# How a nanobody reads the helical face of a phage minor tail protein

The target here is a minor tail protein from an unclassified member of the Caudoviricetes, the tailed phages, and the sequence below may be just one domain of it. The binder is a nanobody, a single antibody domain that reaches its target mainly through three loops, CDR1, CDR2 and CDR3.

Target sequence: MNYTQDSTDQYMRDILVEELTPDAADNALTALSTLTSLYPGVFPSNRTFVRPHHDPTASGPSGVRFVVYGDEGVLRSIYLPGTDLRNVAHAIEAVSLWASVWILDSAA

Starting nanobody: EVQLVESGGGLVQAGGSLRLSCAASGSTISGNVLGWYRQAPGKQRVVVASIGWLGLTLYSNSVKGRFTISRDNAKNTVYLQMNSLKPEDTAVYYCWLLDPGGELYWGQGTQVTVSS

In silico complex, binder last:
């Protein structure tokens, strides 16, 4: 089976909608696209993914985690709580705020 | 070319307040993420606060409730109101700007010294 970027995006959406509402999943995917489009040096699109975030002390996942993979596993991540996924404008701003922290740390 | 100039630092007693300013030139701040980090001698830099274009803010746990970041797009300036200052807040404070293309800019810093 050969994976493309489009099939990878669909796979992520399928996983997200198991844990989130369809609207929250779509907002998370738009935030992912924004993150990789605006900040590709730190969040390259071929190594950056989004998945549901599990809190084992809670009744279930409430948000998502954006994960950048390096050669030896997870290189960096961003957590967004479910409240930041309520609409796309909030999701985009939230990932950009968290991205600025990682971009600043990488500039060192 | 984007330039950021921090001001408002100084010497203050513990429990006091300071307001830092970061004036930007060469680009507007609207549509950008801005923030503050600090670095004390011999320590790694620490992100203090950041603010988005819709007003969403993030704070480190060490300053939450004591510091407030704000922006004034008309004056092209971002502020950090620092209340209830502690000696451990002593550092050089830098503002930064992240543009939509992923370029990061920061200023030369302003010294904050909190004496007990």
């Amino acid at each position: 089976m050969n994976y493309t970027q489009d099939s990878t995006d669909q796979y992520m959406r399928d996983i997200l909608v198991e844990e989130l509402t369809p609207d929250a999943a779509d907002n998370a995917l738009t935030a992912l696209s924004t993150l990789t489009s605006l900040y590709p040096g730190v969040f390259p699109s071929n190594r950056t993914f989004v998945r549901p975030h599990h809190d084992p002390t809670a009744s279930g996942p409430s948000g998502v985690r954006f994960v950048v993979y390096g050669d030896e596993g997870v290189l960096r991540s961003i957590y967004l709580p479910g409240t930041d996924l309520r609409n796309v404008a909030h999701a985009i701003e939230a990932v950009s705020l968290w991205a600025s922290v990682w971009i600043l740390d990488s500039a060192a | 070319e984007v330039q950021l100039v921090e001001s408002g630092g100084g010497l203050v007693q513990a429990g006091g307040s300071l307001r830092l300013s970061c004036a930007a030139s060469g680009s507007t701040i609207s549509g950008n993420v801005l923030g503050w980090y600090r670095q004390a001698p011999g320590k790694q830099r620490v992100v203090v606060a950041s603010i988005g274009w819709l007003g969403l803010t993030l704070y480190s746990n060490s300053v939450k409730g004591r510091f407030t970041i704000s922006r004034d797009n008309a004056k092209n300036t971002v502020y950090l109101q620092m209340n209830s200052l502690k000696p451990e807040d002593t550092a050089v404070y830098y503002c930064w700007l992240l543009d939509p293309g992923g370029e990061l800019y920061w200023g030369q810093g302003t010294q904050v010294t909190v004496s007990s």

Everything below, structures and binding effects alike, was computed from models; nobody measured any of it. Residues are counted straight along each chain, so the nanobody numbers won't match the usual antibody schemes.

The starting design sat on a mostly helical surface of the target. CDR2 did much of the work: Trp53, Leu54 and Leu56 packed around the target's Glu93, and the backbone of residues 53 to 56 made hydrogen bonds to that same glutamate. Leu58 of the binder covered the target's Leu97 and Trp98, while Val33 in CDR1 rested on Ser96 and Leu97. CDR3 brought Trp96, Leu98 and Leu104 to the target's Tyr39, Ser100, Ile103 and Leu104. Framework residues closed the edge, with Arg45 hydrogen-bonding to the backbone of the target's Leu104.

## CDR2 around the target's Glu93

Let's talk about phenylalanine in place of Leu56, in the middle of CDR2. It was predicted to hurt binding to the target, so the starting design stayed the best design so far. Leu56 packed on the target's Glu93, Ala94 and Leu97 and made a backbone hydrogen bond to Glu93. Phe56 kept all of that and added Asp84. The contacts therefore don't explain the loss; the bulkier aromatic ring may simply suit this spot less well.

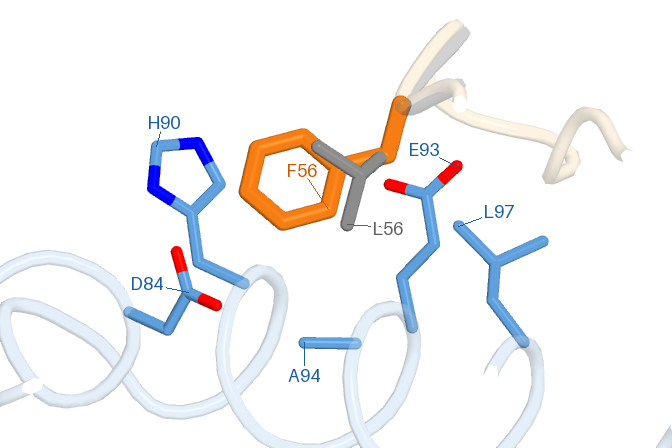
Close-up of phenylalanine (orange) in place of Leu56 (gray), with the target's Asp84, His90, Glu93, Ala94 and Leu97 in blue. The close-ups each come from a single predicted structure, whose polar contacts are dashed; a bond that most other predictions lack is treated as absent in the text.

The next variant made three changes in CDR2: glutamate in place of Gly52, asparagine in place of Leu54 and tyrosine in place of Leu56. It was annotated as strongly affinity-lowering by the predictions, and it was dropped. Before the changes, Gly52 only brushed the target's Glu93 and Leu97, Leu54 packed on Ala89 and Glu93, and Leu56 covered Glu93, Ala94 and Leu97. The model gave no trustworthy placement for the new residues, so there are no new contacts to read. One plausible factor is the negative charge of Glu52 close to the target's own Glu93, but three changes came together and none can be singled out.

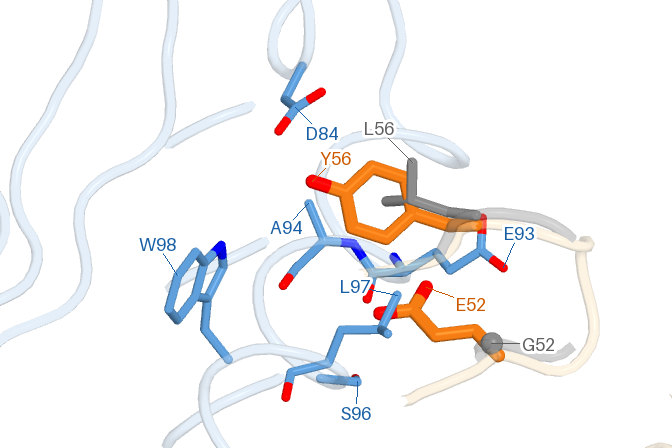
Close-up of tyrosine in place of Leu56 and glutamate in place of Gly52, laid onto the earlier design's pose, with the target's Asp84, Glu93, Ala94, Ser96, Leu97 and Trp98.

In the variant with methionine in place of Ile51, histidine in place of Trp53 and valine in place of Gly101, predicted recognition of the target was poorer, and the starting design was kept. Residues 51 and 53 belong to CDR2, residue 101 to CDR3. Trp53 had packed on the target's Ile92, Glu93 and Ser96. His53 kept the backbone hydrogen bond to Glu93 and added a second hydrogen bond to it, but the packing was gone. Met51 and Val101 touched the target as lightly as their predecessors, at Leu97 and Leu38. The lost tryptophan surface is the likeliest reason, though the grouping leaves that unproven.

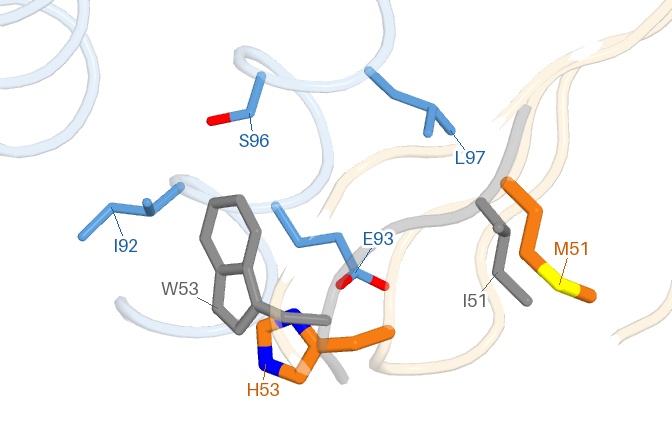
Close-up of histidine in place of Trp53 and methionine in place of Ile51, with the target's Ile92, Glu93, Ser96 and Leu97.

As a result of isoleucine in place of Leu56 and leucine in place of Pro100, over in CDR3, predicted affinity decreased. Neither change was carried forward. Ile56 kept the backbone hydrogen bond and the packing on the target's Glu93 and Leu97, but traded Ala94 for His90. Leu100 packed on the target's Leu38, which Pro100 had only grazed. On paper that is hardly a loss of contact, so the contacts don't account for the result, and the pair can't be split.

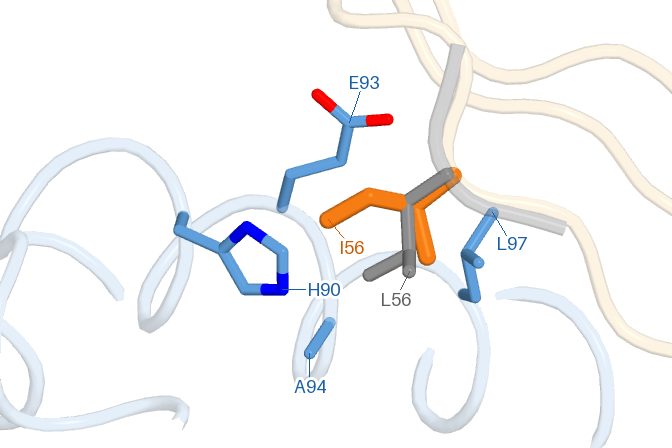
Close-up of isoleucine in place of Leu56, with the target's His90, Glu93, Ala94 and Leu97.

Next came threonine in place of Ser50, at the start of CDR2, together with arginine in place of Leu54, near its tip. Predicted affinity: a plain improvement over the best design so far, so this pair became the new one. Leu54 had packed on the target's Ala89 and Glu93, with a backbone hydrogen bond to Glu93. Arg54 kept those contacts and added a salt bridge to Glu93, a natural match of positive with negative charge. Thr50 reached lightly to Ser100 and Val101 as well as Leu97, and Leu56 now packed on His90 too. The salt bridge is a reasonable explanation, but the two changes were not tested apart here.

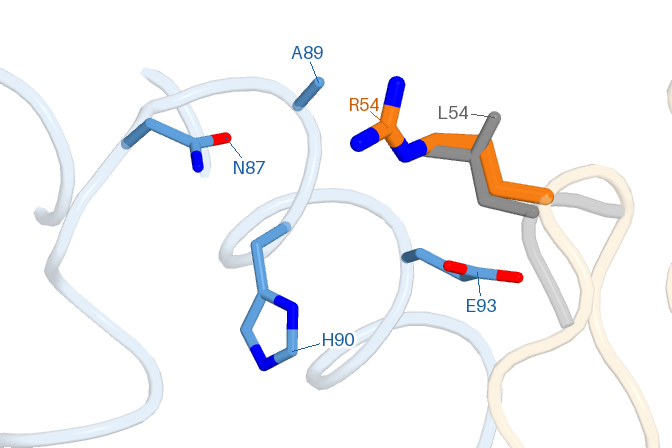
Close-up of arginine in place of Leu54, with the target's Asn87, Ala89, His90 and Glu93.

## CDR1 and the loops beside it

Introducing isoleucine in place of Val33, in CDR1, was predicted to raise the binder's affinity for the target. The gain was plain, and Ile33 was carried forward. Val33 packed on the target's Ser96, Leu97 and Ser100 in the design at that stage, and Ile33 packed on the same three. Isoleucine is slightly larger and just as nonpolar, so it may fill the space against Leu97 a little better. As this was a single change, the predicted gain belongs to it.

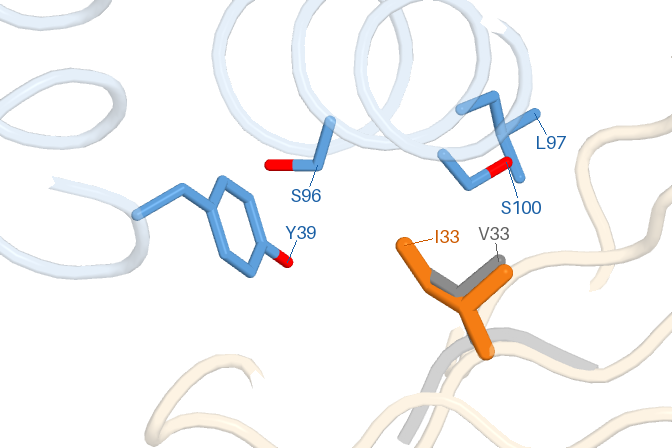
Close-up of isoleucine in place of Val33, with the target's Tyr39, Ser96, Leu97 and Ser100.

Let's talk about arginine in place of Trp53, tyrosine in place of Gly101 and aspartate in place of Gly102. Together they were predicted to hurt binding badly, and the best design so far was left alone. Trp53 had been packing on the target's Ile92, Glu93 and Ser96, while the two CDR3 glycines skimmed past Leu38, with Gly102 also near Tyr39. None of the three new residues could be placed with any confidence. Arg53 does bring a positive charge towards Glu93, yet that evidently didn't rescue the group; losing the broad aromatic side chain may weigh more. The two bulkier CDR3 residues could equally be to blame.

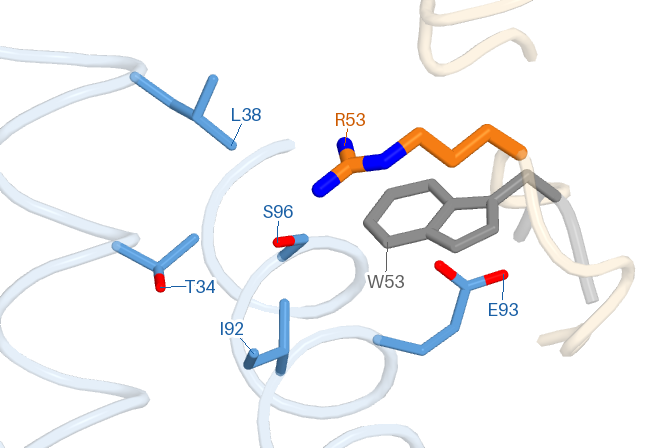
Close-up of arginine in place of Trp53, with the target's Thr34, Leu38, Ile92, Glu93 and Ser96.

The variant with serine in place of Thr28, early in CDR1, was annotated as affinity-preserving, again by prediction. It matched the best design so far without replacing it. Neither Thr28 nor Ser28 had any lasting contact with the target. A small polar residue swapped for another, away from the interface, would be expected to matter little.

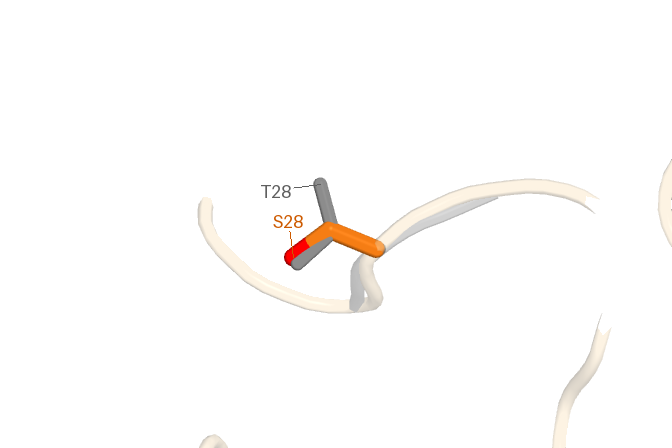
Close-up of serine in place of Thr28; no target residue is close enough to be drawn.

In the variant with serine in place of Thr50, leucine in place of Arg54 and glycine in place of Leu56, all in CDR2, predicted recognition of the target was poorer. The best design so far kept its threonine, arginine and leucine. Ser50 touched the target's Leu97 and Ser100 just as lightly as Thr50. Leu54 still packed on Ala89 and Glu93 but had no salt bridge, and Gly56 held on only by its backbone hydrogen bond to Glu93. Elsewhere, Ile33 lost Ser100 and the binder's Tyr37 lost the target's Leu104. Glycine has no side chain to pack with, which probably contributed, but the shares can't be divided.

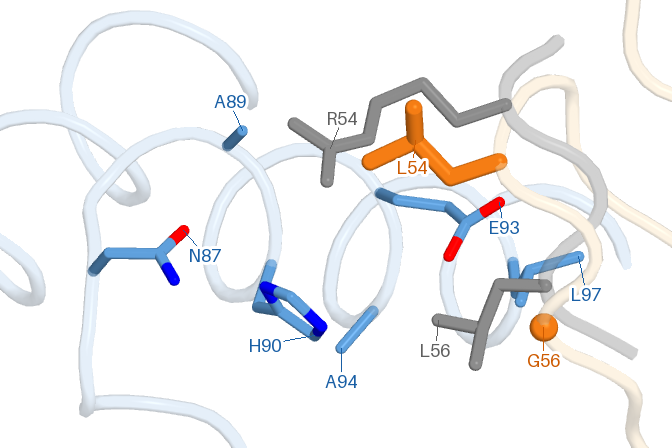
Close-up of leucine in place of Arg54 and glycine in place of Leu56, with the target's Asn87, Ala89, His90, Glu93, Ala94 and Leu97.

As a result of alanine in place of Pro100, in CDR3, predicted affinity held about level. The best design so far did not change. Pro100 had touched the target's Leu38 and Tyr39 only in passing, and Ala100 kept just the light touch on Leu38. With so little resting on this side chain, trimming it seems to cost next to nothing.

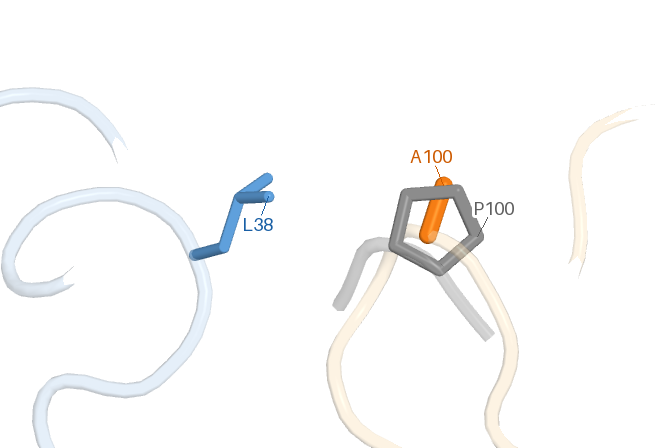
Close-up of alanine in place of Pro100, with the target's Leu38.

Another variant combined serine in place of Thr28, isoleucine in place of Thr50 and alanine in place of Pro100. Predicted affinity: a plain improvement over the best design so far, and all three changes were carried forward. Thr50 had only skirted the target's Leu97 and Ser100, whereas Ile50 packed properly on Leu97. Ile33 gave up its contact with Ser100. The serine and the alanine had each been about neutral alone in this same background, so Ile50 is the likeliest source of the gain: a nonpolar side chain against a nonpolar leucine. It wasn't tried by itself, though.

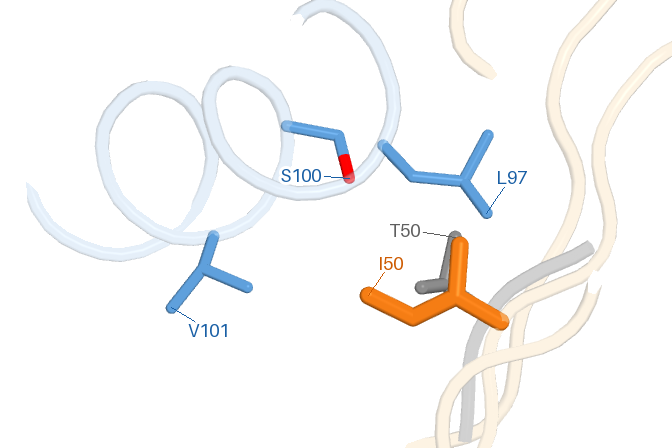
Close-up of isoleucine in place of Thr50, with the target's Leu97, Ser100 and Val101.

## The CDR2 tip and its neighbor at position 56

Introducing asparagine in place of Arg54 was predicted to keep the binder's affinity for the target about the same. Arg54 stayed in the best design so far. Arg54 had packed on the target's Ala89 and Glu93 and formed the salt bridge, while Asn54 retained only the backbone hydrogen bond to Glu93. Losing that much contact at so little predicted cost suggests the salt bridge contributes less than its chemistry promises, perhaps because this polar tip does nearly as well without it.

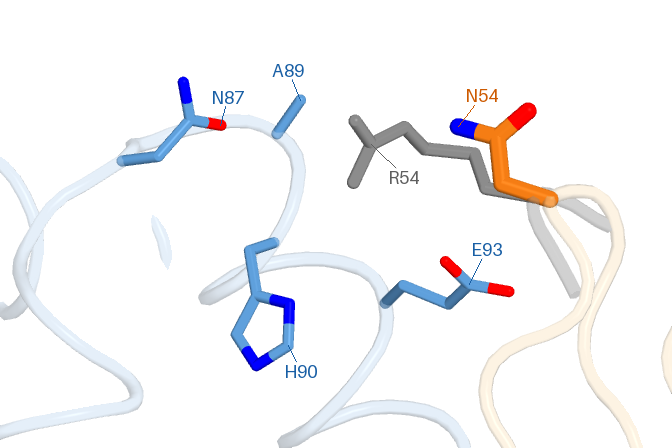
Close-up of asparagine in place of Arg54, with the target's Asn87, Ala89, His90 and Glu93.

Let's talk about asparagine in place of Gly55, right beside it. The prediction showed no real change in binding, and Gly55 was retained. Gly55 gave the target's Glu93 a backbone hydrogen bond, and Asn55 gave the same one. Since the contact comes from the backbone, the added polar side chain appears to be tolerated rather than useful.

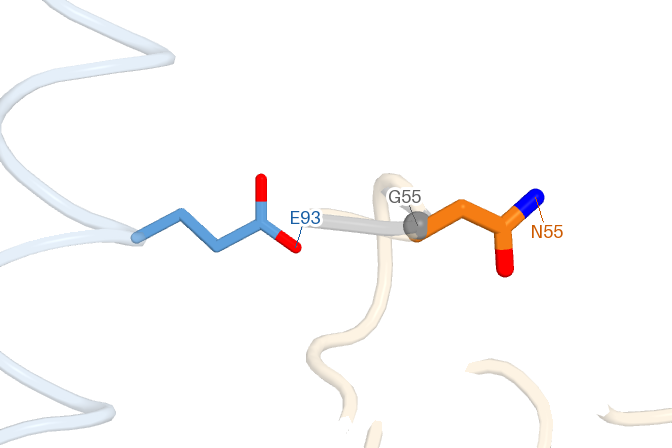
Close-up of asparagine in place of Gly55, with the target's Glu93.

The variant with phenylalanine in place of Leu56, now in the improved background, was annotated as strongly affinity-lowering by prediction. Leu56 stayed. Both side chains packed on the target's His90, Glu93, Ala94 and Leu97, and both kept the backbone hydrogen bond to Glu93. The contact lists are identical, so they offer no explanation; as before, a larger aromatic ring may be a poorer fit than leucine.

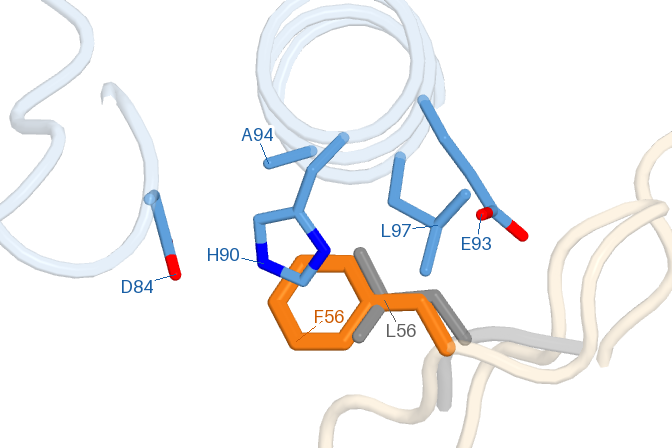
Close-up of phenylalanine in place of Leu56 in the later background, with the target's Asp84, His90, Glu93, Ala94 and Leu97.

## The CDR3 end beside the target's Leu104

In the variant with asparagine in place of Ile51, asparagine in place of Ala100 and phenylalanine in place of the binder's Leu104, predicted recognition of the target was far poorer. None of the three was kept. Asn51, in CDR2, lost the light touch Ile51 had on the target's Leu97. Asn100 still grazed Leu38. Phe104, at the end of CDR3, packed on the target's Ile103 and Leu104, where the binder's Leu104 had packed on Leu104 alone. More contact at 104 thus came with a worse prediction. Polar Asn51 in place of a nonpolar residue may have hurt, but nothing here isolates it.

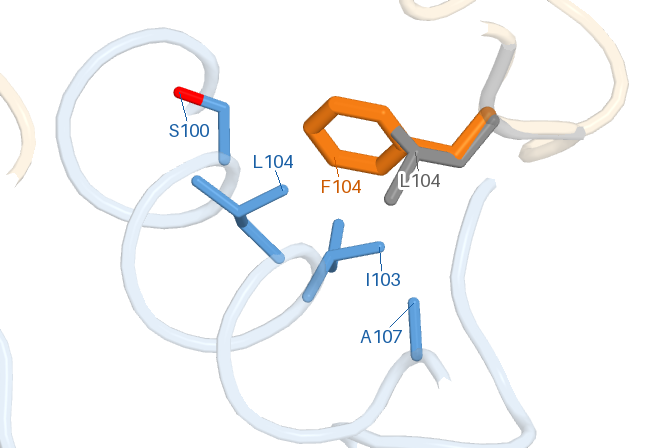
Close-up of phenylalanine in place of the binder's Leu104, with the target's Ser100, Ile103, Leu104 and Ala107.

As a result of glutamine in place of the binder's Leu104, predicted affinity decreased sharply, and the leucine remained. That leucine had packed on the target's Leu104, one nonpolar side chain against another. Gln104 had no reliable modelled position, so its contacts can't be described. This was a lone change, so the predicted loss is its own, and a polar side chain facing a nonpolar patch is the likely reason.

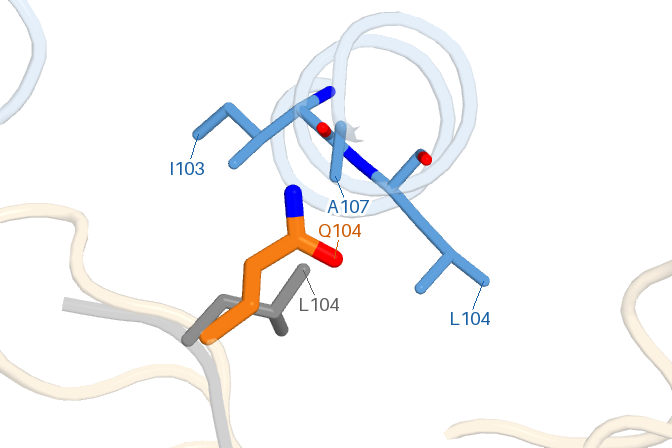
Close-up of glutamine in place of the binder's Leu104, laid onto the earlier design's pose, with the target's Ile103, Leu104 and Ala107.

The best design overall was therefore the one carrying Ser28, Ile33, Ile50, Arg54 and Ala100. Its predicted affinity was far better than that of the starting nanobody, and its interface was modelled with confidence.

Final nanobody: EVQLVESGGGLVQAGGSLRLSCAASGSSISGNILGWYRQAPGKQRVVVAIIGWRGLTLYSNSVKGRFTISRDNAKNTVYLQMNSLKPEDTAVYYCWLLDAGGELYWGQGTQVTVSS

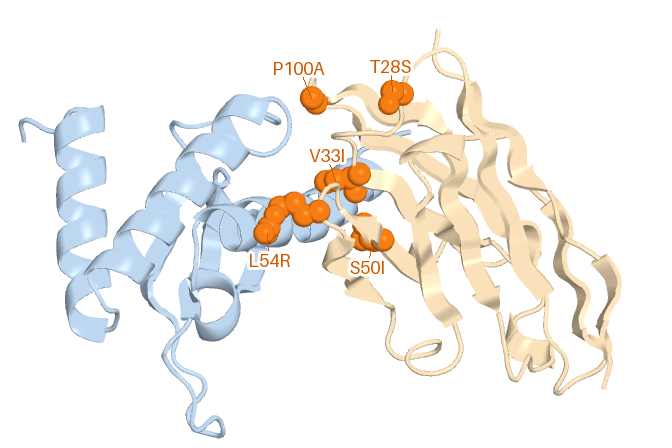
The whole final complex, with the target in pale blue, the binder in pale orange and the side chains that differ from the start as orange spheres.

## What this target wants from a binder

The predictions favor a nonpolar core with CDR2 wrapped around the target's Glu93. Against Leu97, they favor isoleucine at binder position 33, shown by a single change, and probably at position 50, where it arrived with two changes that were neutral alone. Position 56 favors leucine: phenylalanine lost out twice on its own, while isoleucine, tyrosine and glycine all sat in weaker groups. Position 104 also favors leucine, with glutamine clearly disfavored and phenylalanine unproven because it came in a group.

Tryptophan at 53 looks worth keeping, since both groups that replaced it fared worse, though neither isolates it. At 54, arginine suits Glu93 by charge, but asparagine did about as well, so the salt bridge is best seen as optional. Positions 28 and 55 tolerated small polar swaps, and 100 tolerated alanine.

What to avoid, on these predictions, is a polar side chain at 104 or extra bulk at 56. Negative charge near Glu93 is a sensible worry, though it was never tested alone. And a longer contact list is no guarantee: phenylalanine at 56 matched or exceeded leucine's contacts and was still predicted to bind less well.